The target was protein S100-A10 from Colubroidea, and the binder was an antibody Fv, numbered sequentially along each chain. All structures and outcomes here came from computer prediction, not from an assay.

Target sequence: MPSQLEHAMETVMFTFHKFAGDKNYLTKEDLRVLMEKEVPGYMENQKDPMAIDRIMKNLEECRDGKISFEGYLSLFAGLTNGCNEYYIKKMKPTGKKF

Starting design: VH: DVQLQESGPGLVKPSQSLSLTCSVTGYPNKDFFKQNWIRQFPGNKLEWMGYINFLGKTRYNPSLKNRVSITRDTSKNQFFLKLNSVTAEDTARYYCTRNDIGGVYWGQGTLVTVSA VL: DIVMTQSQKFMSTSVGDRVSITCKASQNVNDYLAWYQQKPGQSPKLLIYSASKRETGVPDRFTGSGSGTDFTLTINNMKSEDLADYFCQQDRSFPFTFGAGTKLELK

Predicted complex (target, then binder):
């Protein structure tokens, strides 16, 4: 039986394919829609309207306007680092549980 | 206010290795960045040497024929250039740069002369 | 490698002029094109990214245009502080490559 972590990994993988479709990459517009629908909390904290453009430009696999699955994993790593920093600074010292 | 500062020896003998350090201070963003080494030859020609990104993954200019390596120390907010087997043709001003969500930042550059 | 060609190495200009600097890529780079300004004794400074978008703090007299292989940096109402070397750079394909530069000089 898959663990909770294995289920989370499957969700991450499925989310990529949901927005990439049969082409197996994300365009800039696919990324925008993915970010808005799947990580709206992160997007609400971004004030620069060019944030998606700048994120895409710094993902390793996006130089031809296409984000591969490996590039998407880089996105996920960056988002998860942000969540981890929030947890360490804001929630861990208070003992707050989910 | 992100700032970059290069440091290292200004003179290197042929066939030895060039080693430089870039110290990064004042940056607001910890993710979605690439940190590069770029050099400028006499006559102003610019050459991208490679980068290391926020995950520690590297890309190198193939023209350097595997002589280059870029590494980092995240605890010190530093990244490093090593260029092996230098010749006089490696004499240049070496810049470290950072591309992140907030913008593109350049150090002031450091001159490295390769001479016997 | 994608070769970036700036066909004019030097351009003579006067304060108040409209100046256009060209850059041609040997292969399609879409809009993955940046323009840098470099003044004597200074590091390059990014002016334009994604072919036409101004970096923060860059005056609106600097405009970038073009896509694919043909690109132009235009300086409207040239000022004395704009006398510099200008480089284009593509970042669509590895290795990232720069043009040889165009130096603006005062007439």

The starting design sat on a largely helical surface. Heavy F32 packed against the target's I55, L59, L75, G78 and L79, with heavy F54 and L55 nearby on G78 and S74. Heavy I101 lay against R54 and I55, and light Y32 met the loop around R63. Salt bridges joined heavy K30 to E85, heavy R59 to E60, light K53 to D53, light E55 to R54 and light D91 to K57. This was the first parent sequence, the running best against which mutations were compared.

## Design 1: heavy 31

Mutating D to Y at heavy position 31, in CDR-H1, lowered predicted affinity. The aspartate had only grazed the target's G78, N81 and G82, and the tyrosine variant could not be placed reliably. A large, rigid ring may have fitted poorly against this helix. The parent sequence was kept.

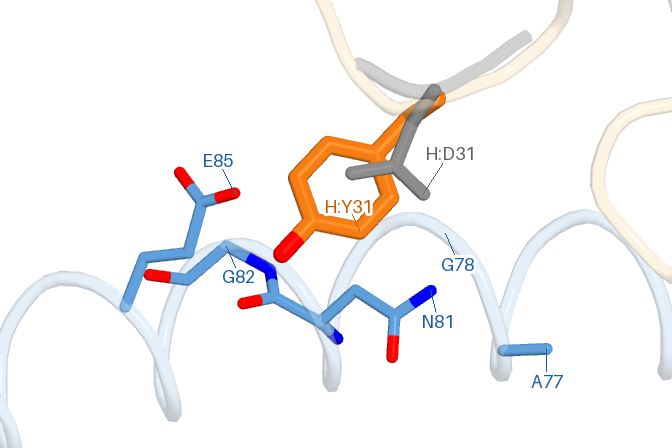
Heavy D31Y laid onto the parent's pose near G78, N81 and G82, with the old side chain gray, the new one orange and target residues blue. These views use one predicted model apiece and draw its polar contacts as dashes; only those that persist from model to model count as bonds in the text.

## Design 2: heavy 30 and 33

With K to D at heavy position 30 and F to L at heavy position 33, predicted affinity was lower. Heavy K30 had paired with the target's E85, while heavy F33 had only brushed N58. No dependable pose emerged. An aspartate facing E85 could have been repelled, but the two mutations could not be judged separately. Both were dropped.

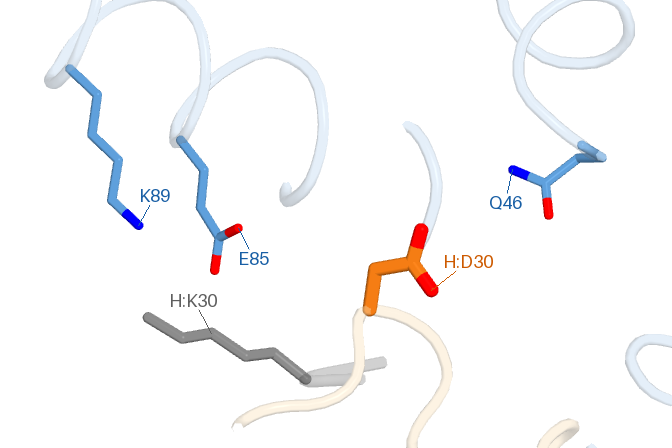
Heavy K30D laid onto the parent's pose, with target Q46, E85 and K89.

## Design 3: heavy 30 and light 49

K to R at heavy position 30, together with Y to P at light position 49, gave higher predicted affinity. Arginine kept the positive charge and the salt bridge to E85. In the light framework, tyrosine had only skimmed the target's M50 and R54, whereas proline packed against M50 and made a backbone hydrogen bond to K57. Heavy I101 stopped packing against R54. Neither mutation could be credited alone, and both entered the parent sequence.

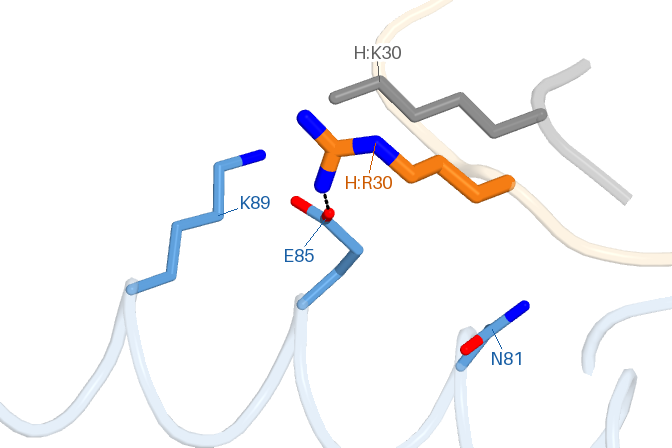
Heavy K30R beside target N81, E85 and K89.

## Design 4: heavy 35

Predicted affinity was about the same after Q to M at heavy position 35. Neither side chain made lasting contact with the target, which probably explained the tolerance. The mutation was not retained.

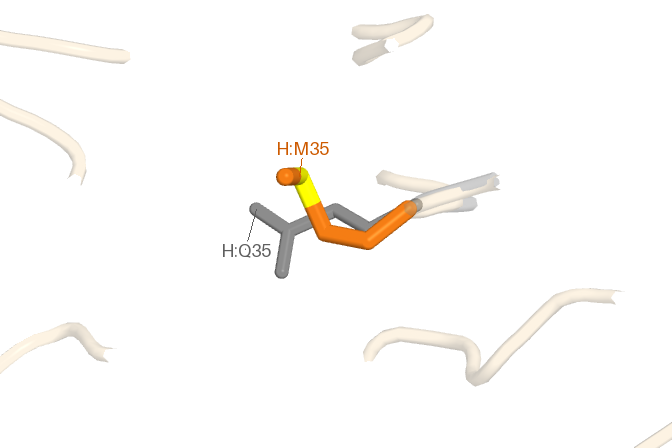
Heavy Q35M, with no target residue close enough to be drawn.

## Design 5: heavy 54

F to Y at heavy position 54, in CDR-H2, left predicted affinity essentially unchanged. Phenylalanine had packed against the target's S74 and G78. Tyrosine stayed on G78 and hydrogen-bonded to S74, including its backbone. Those bonds may only have repaid the cost of taking a hydroxyl out of water. The parent sequence kept phenylalanine.

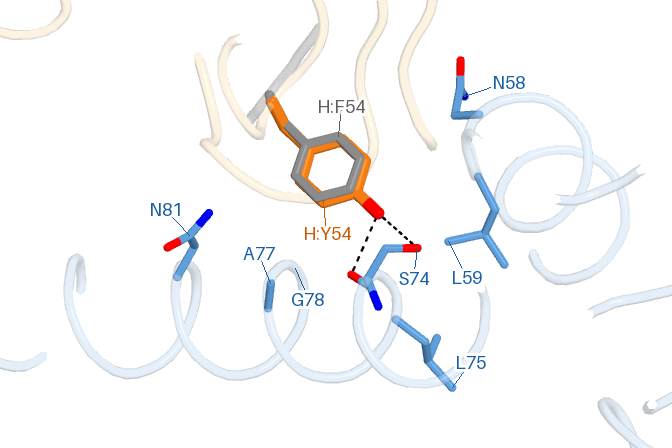
Heavy F54Y among target L59, S74 and G78.

## Design 6: heavy 31

D to L at heavy position 31 raised predicted affinity. In the parent sequence, aspartate had hydrogen-bonded to the target's Y42 and rested on G78. Leucine packed against Y42, G78, L79 and G82. Heavy F32 also reached Y42 and heavy K34 gained a backbone hydrogen bond to N58, although heavy R30 lost its bridge to E85.

Glycines leave a shallow hollow on a helix. A medium-sized aliphatic side chain seemed to fill this one better than charged aspartate or the bulkier tyrosine of design 1. Leucine was carried forward.

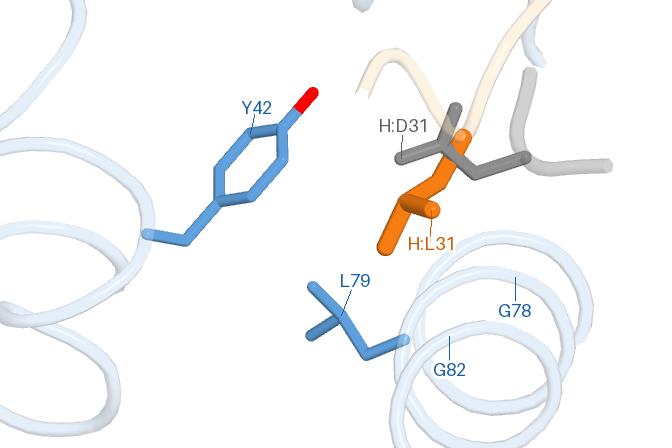
Heavy D31L against target Y42, G78, L79 and G82.

## Design 7: heavy 101

Predicted affinity rose with I to A at heavy position 101, in CDR-H3. Isoleucine had packed against the target's Y42, Q46, A51 and I55. Alanine kept the I55 contact and the backbone hydrogen bond to R54, and heavy N99 gained a backbone hydrogen bond to N58. The reduced packing did not explain the gain, though a smaller residue may have let the loop settle better. Alanine joined the parent sequence.

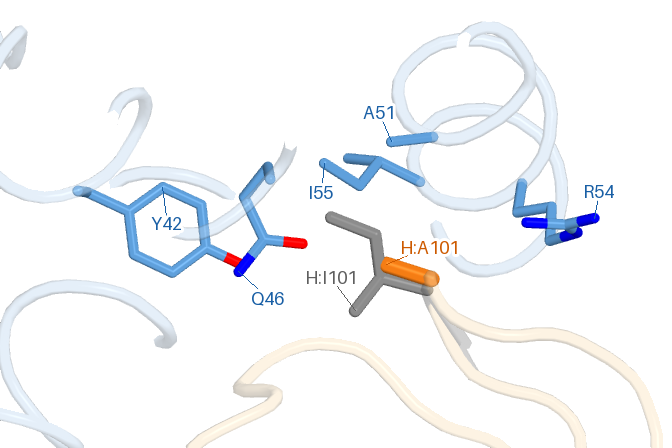
Heavy I101A near target Y42, A51, R54 and I55.

## Design 8: heavy 54

After F to K at heavy position 54, predicted affinity was far lower. The ring had covered the target's L59, S74 and G78, and the lysine variant had no trustworthy pose. A flexible, charged chain was probably a poor substitute on a patch that accepted either aromatic residue. Lysine was rejected.

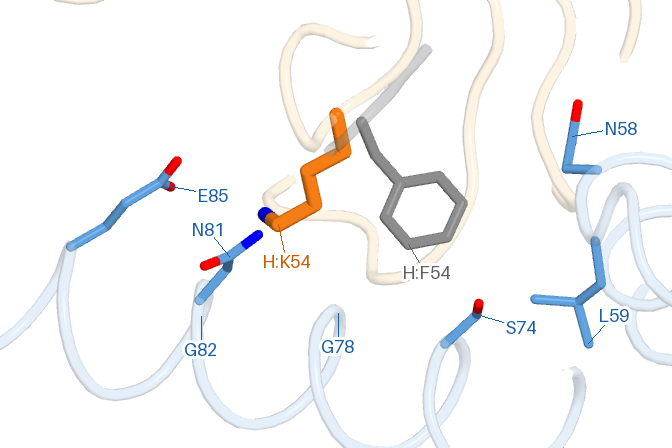
Heavy F54K laid onto the parent's pose near target L59, S74 and G78.

## Design 9: heavy 57

K to V at heavy position 57, in CDR-H2, sharply lowered predicted affinity. Lysine had formed salt bridges with the target's E60 and E61, and with valine the binding pose became uncertain. A short, neutral side chain could offer nothing comparable to this acidic loop, a likely reason for the loss. Lysine stayed.

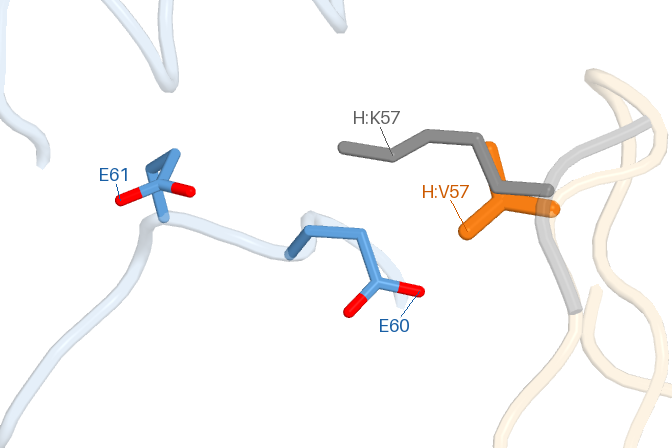
Heavy K57V beside target E60 and E61.

## Design 10: heavy 100

Changing D to W at heavy position 100, in CDR-H3, gave much lower predicted affinity. Aspartate had made only glancing contact with the target's R54 and N58, and the variant could not be positioned reliably. Such slight contacts did not explain the drop, but tryptophan may have crowded the interface or reshaped the loop. The parent sequence stood.

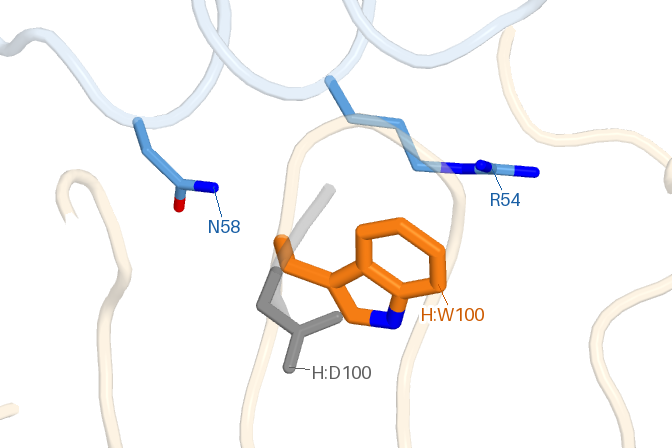
Heavy D100W laid onto the parent's pose near target R54 and N58.

## Design 11: heavy 33

Predicted affinity was lower with F to V at heavy position 33. Phenylalanine had scarcely reached the target's N58, and valine made no stable contact. However, heavy L31 lost its packing on Y42, G78 and G82, and heavy R30 came close to the similarly charged K89. The ring may therefore have supported the shape of CDR-H1, which would also fit design 2. Phenylalanine was kept.

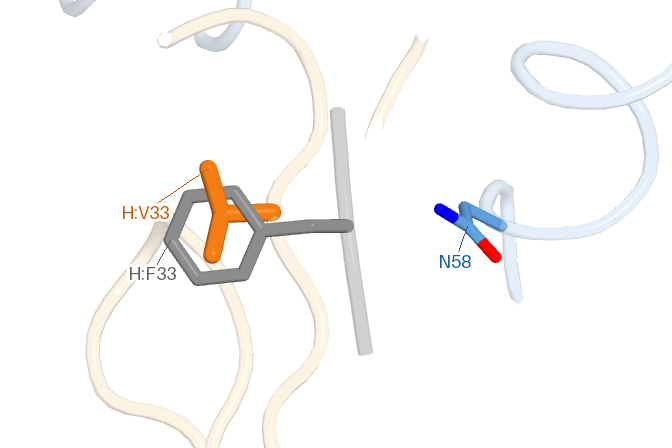
Heavy F33V near target N58.

## Design 12: heavy 34

With K to V at heavy position 34, predicted affinity was higher. Lysine had packed against the target's N58 and hydrogen-bonded with K57 and N58, while valine kept only the packing. Light Y32 gained a hydrogen bond to E60 and packing on R63, and light D91 gained a backbone hydrogen bond to R63. Meanwhile, heavy Y51 and R59 let go of E60, and light N30 released D64.

The benefit may have come from this rearrangement, or from removing a positive charge near the target's K57. Valine was carried forward.

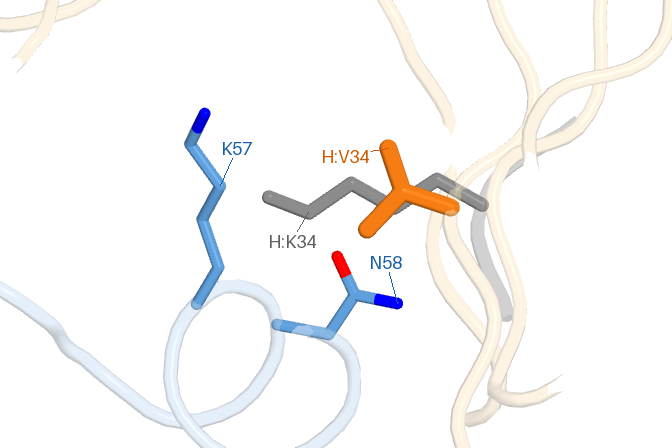
Heavy K34V beside target K57 and N58.

## Design 13: heavy 34 and light 55

V to P at heavy position 34, combined with E to D at light position 55, made predicted affinity far lower. Valine had rested on the target's N58, and glutamate had paired with R54. The variant's placement was unreliable. Proline could have distorted the backbone, and the shorter aspartate could have fallen short of R54, but the effects were not separable. Neither was adopted.

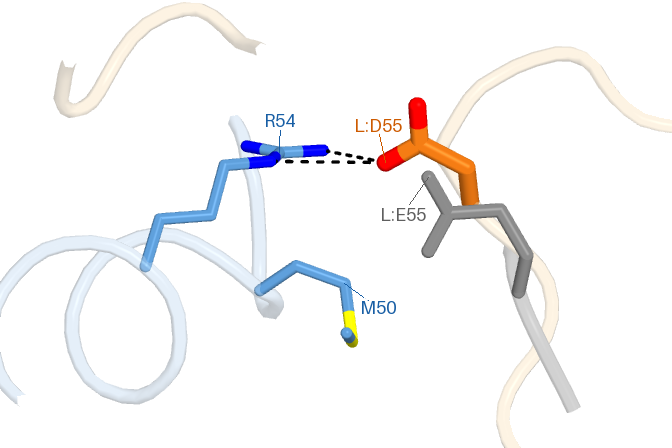
Light E55D near target M50 and R54.

## Design 14: light 32

Y to T at light position 32, in CDR-L1, brought a large fall in predicted affinity. Tyrosine had packed against the target's K57, E60 and R63, and hydrogen-bonded to E60 and the backbone of R63 and G65. Threonine held none of these contacts, probably because it lacked the ring's reach and surface. Tyrosine remained.

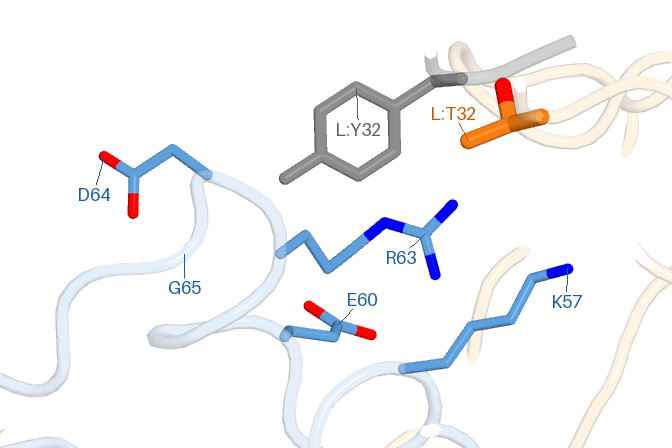
Light Y32T facing target K57, E60, R63 and G65.

## Design 15: heavy 54

Predicted affinity was much lower after F to T at heavy position 54. Phenylalanine had lain across the target's L59, S74 and G78, and the threonine variant found no convincing pose. A small neutral residue fared poorly, as lysine had, which suggested that the aromatic ring itself mattered. The parent sequence was unchanged.

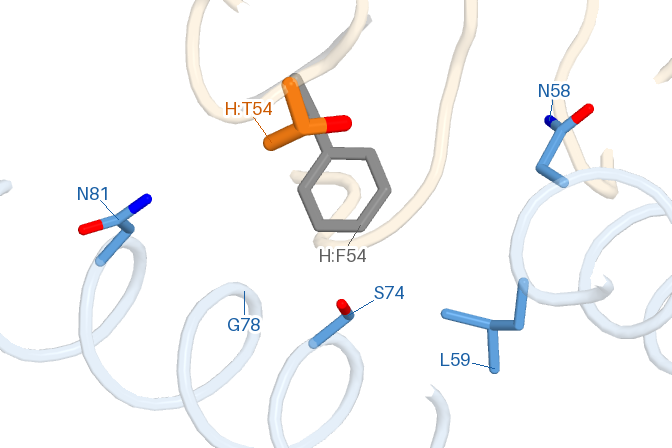
Heavy F54T laid onto the parent's pose near target L59, S74 and G78.

## Design 16: heavy 29

N to D at heavy position 29, in CDR-H1, gave higher predicted affinity. Asparagine had made a backbone hydrogen bond to the target's Q46. Aspartate hydrogen-bonded to Y42 and Q46 and packed against Y42, and heavy R30 regained its bridge to E85. Contacts were lost between heavy L31 and G82, heavy A101 and A51, and light T56 and R54. The carboxylate, a good hydrogen-bond acceptor, probably suited the tyrosine hydroxyl and glutamine amide. It was retained.

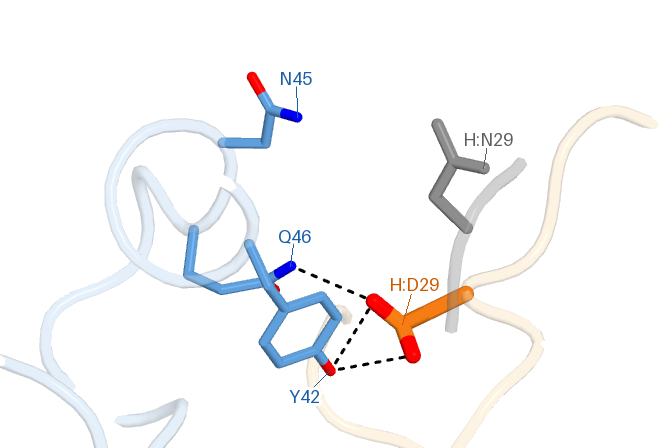
Heavy N29D beside target Y42, N45 and Q46.

## The final design

Design 16 was the best overall, with a confidently modelled interface and far higher predicted affinity than the start. It carried heavy N29D, K30R, D31L, K34V and I101A, plus light Y49P.

Final sequence: VH: DVQLQESGPGLVKPSQSLSLTCSVTGYPDRLFFVQNWIRQFPGNKLEWMGYINFLGKTRYNPSLKNRVSITRDTSKNQFFLKLNSVTAEDTARYYCTRNDAGGVYWGQGTLVTVSA VL: DIVMTQSQKFMSTSVGDRVSITCKASQNVNDYLAWYQQKPGQSPKLLIPSASKRETGVPDRFTGSGSGTDFTLTINNMKSEDLADYFCQQDRSFPFTFGAGTKLELK

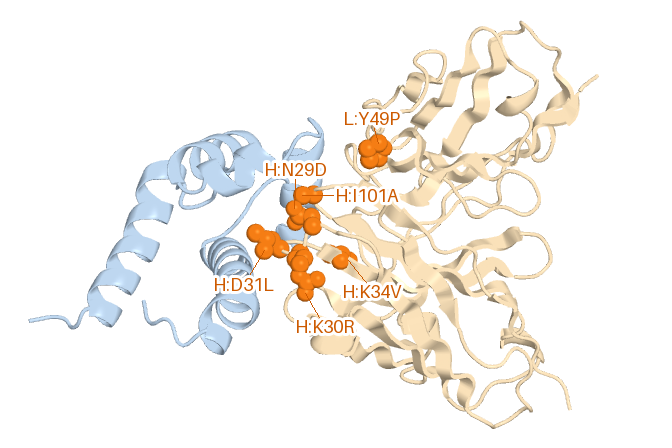
The whole final complex, with the target pale blue, the binder pale orange and side chains that differ from the start as orange spheres.

## What the target wanted

The predictions favored nonpolar cover for the target surface formed by Y42, I55, L59, L75, G78 and L79. That meant leucine at heavy 31, an aromatic ring at heavy 54, and the well-packed but never varied heavy F32. Compact residues were preferred at heavy 34 and 101, with phenylalanine at heavy 33 as a likely support.

Around this core, they favored aspartate at heavy 29 for Y42 and Q46, lysine at heavy 57 for the E60 and E61 loop, and tyrosine at light 32 for the stretch around R63. Arginine at heavy 30, facing E85, and proline at light 49 were supported only as a pair. Light E55 and D91 supplied acidic partners for the target's R54, K57 and R63.

The predictions argued against bulky aromatics at heavy 31 or 100, losing the rings at heavy 33, heavy 54 or light 32, and removing the charge at heavy 57. They also disfavored heavy D30 with L33, and heavy P34 with light D55, each tested only in combination.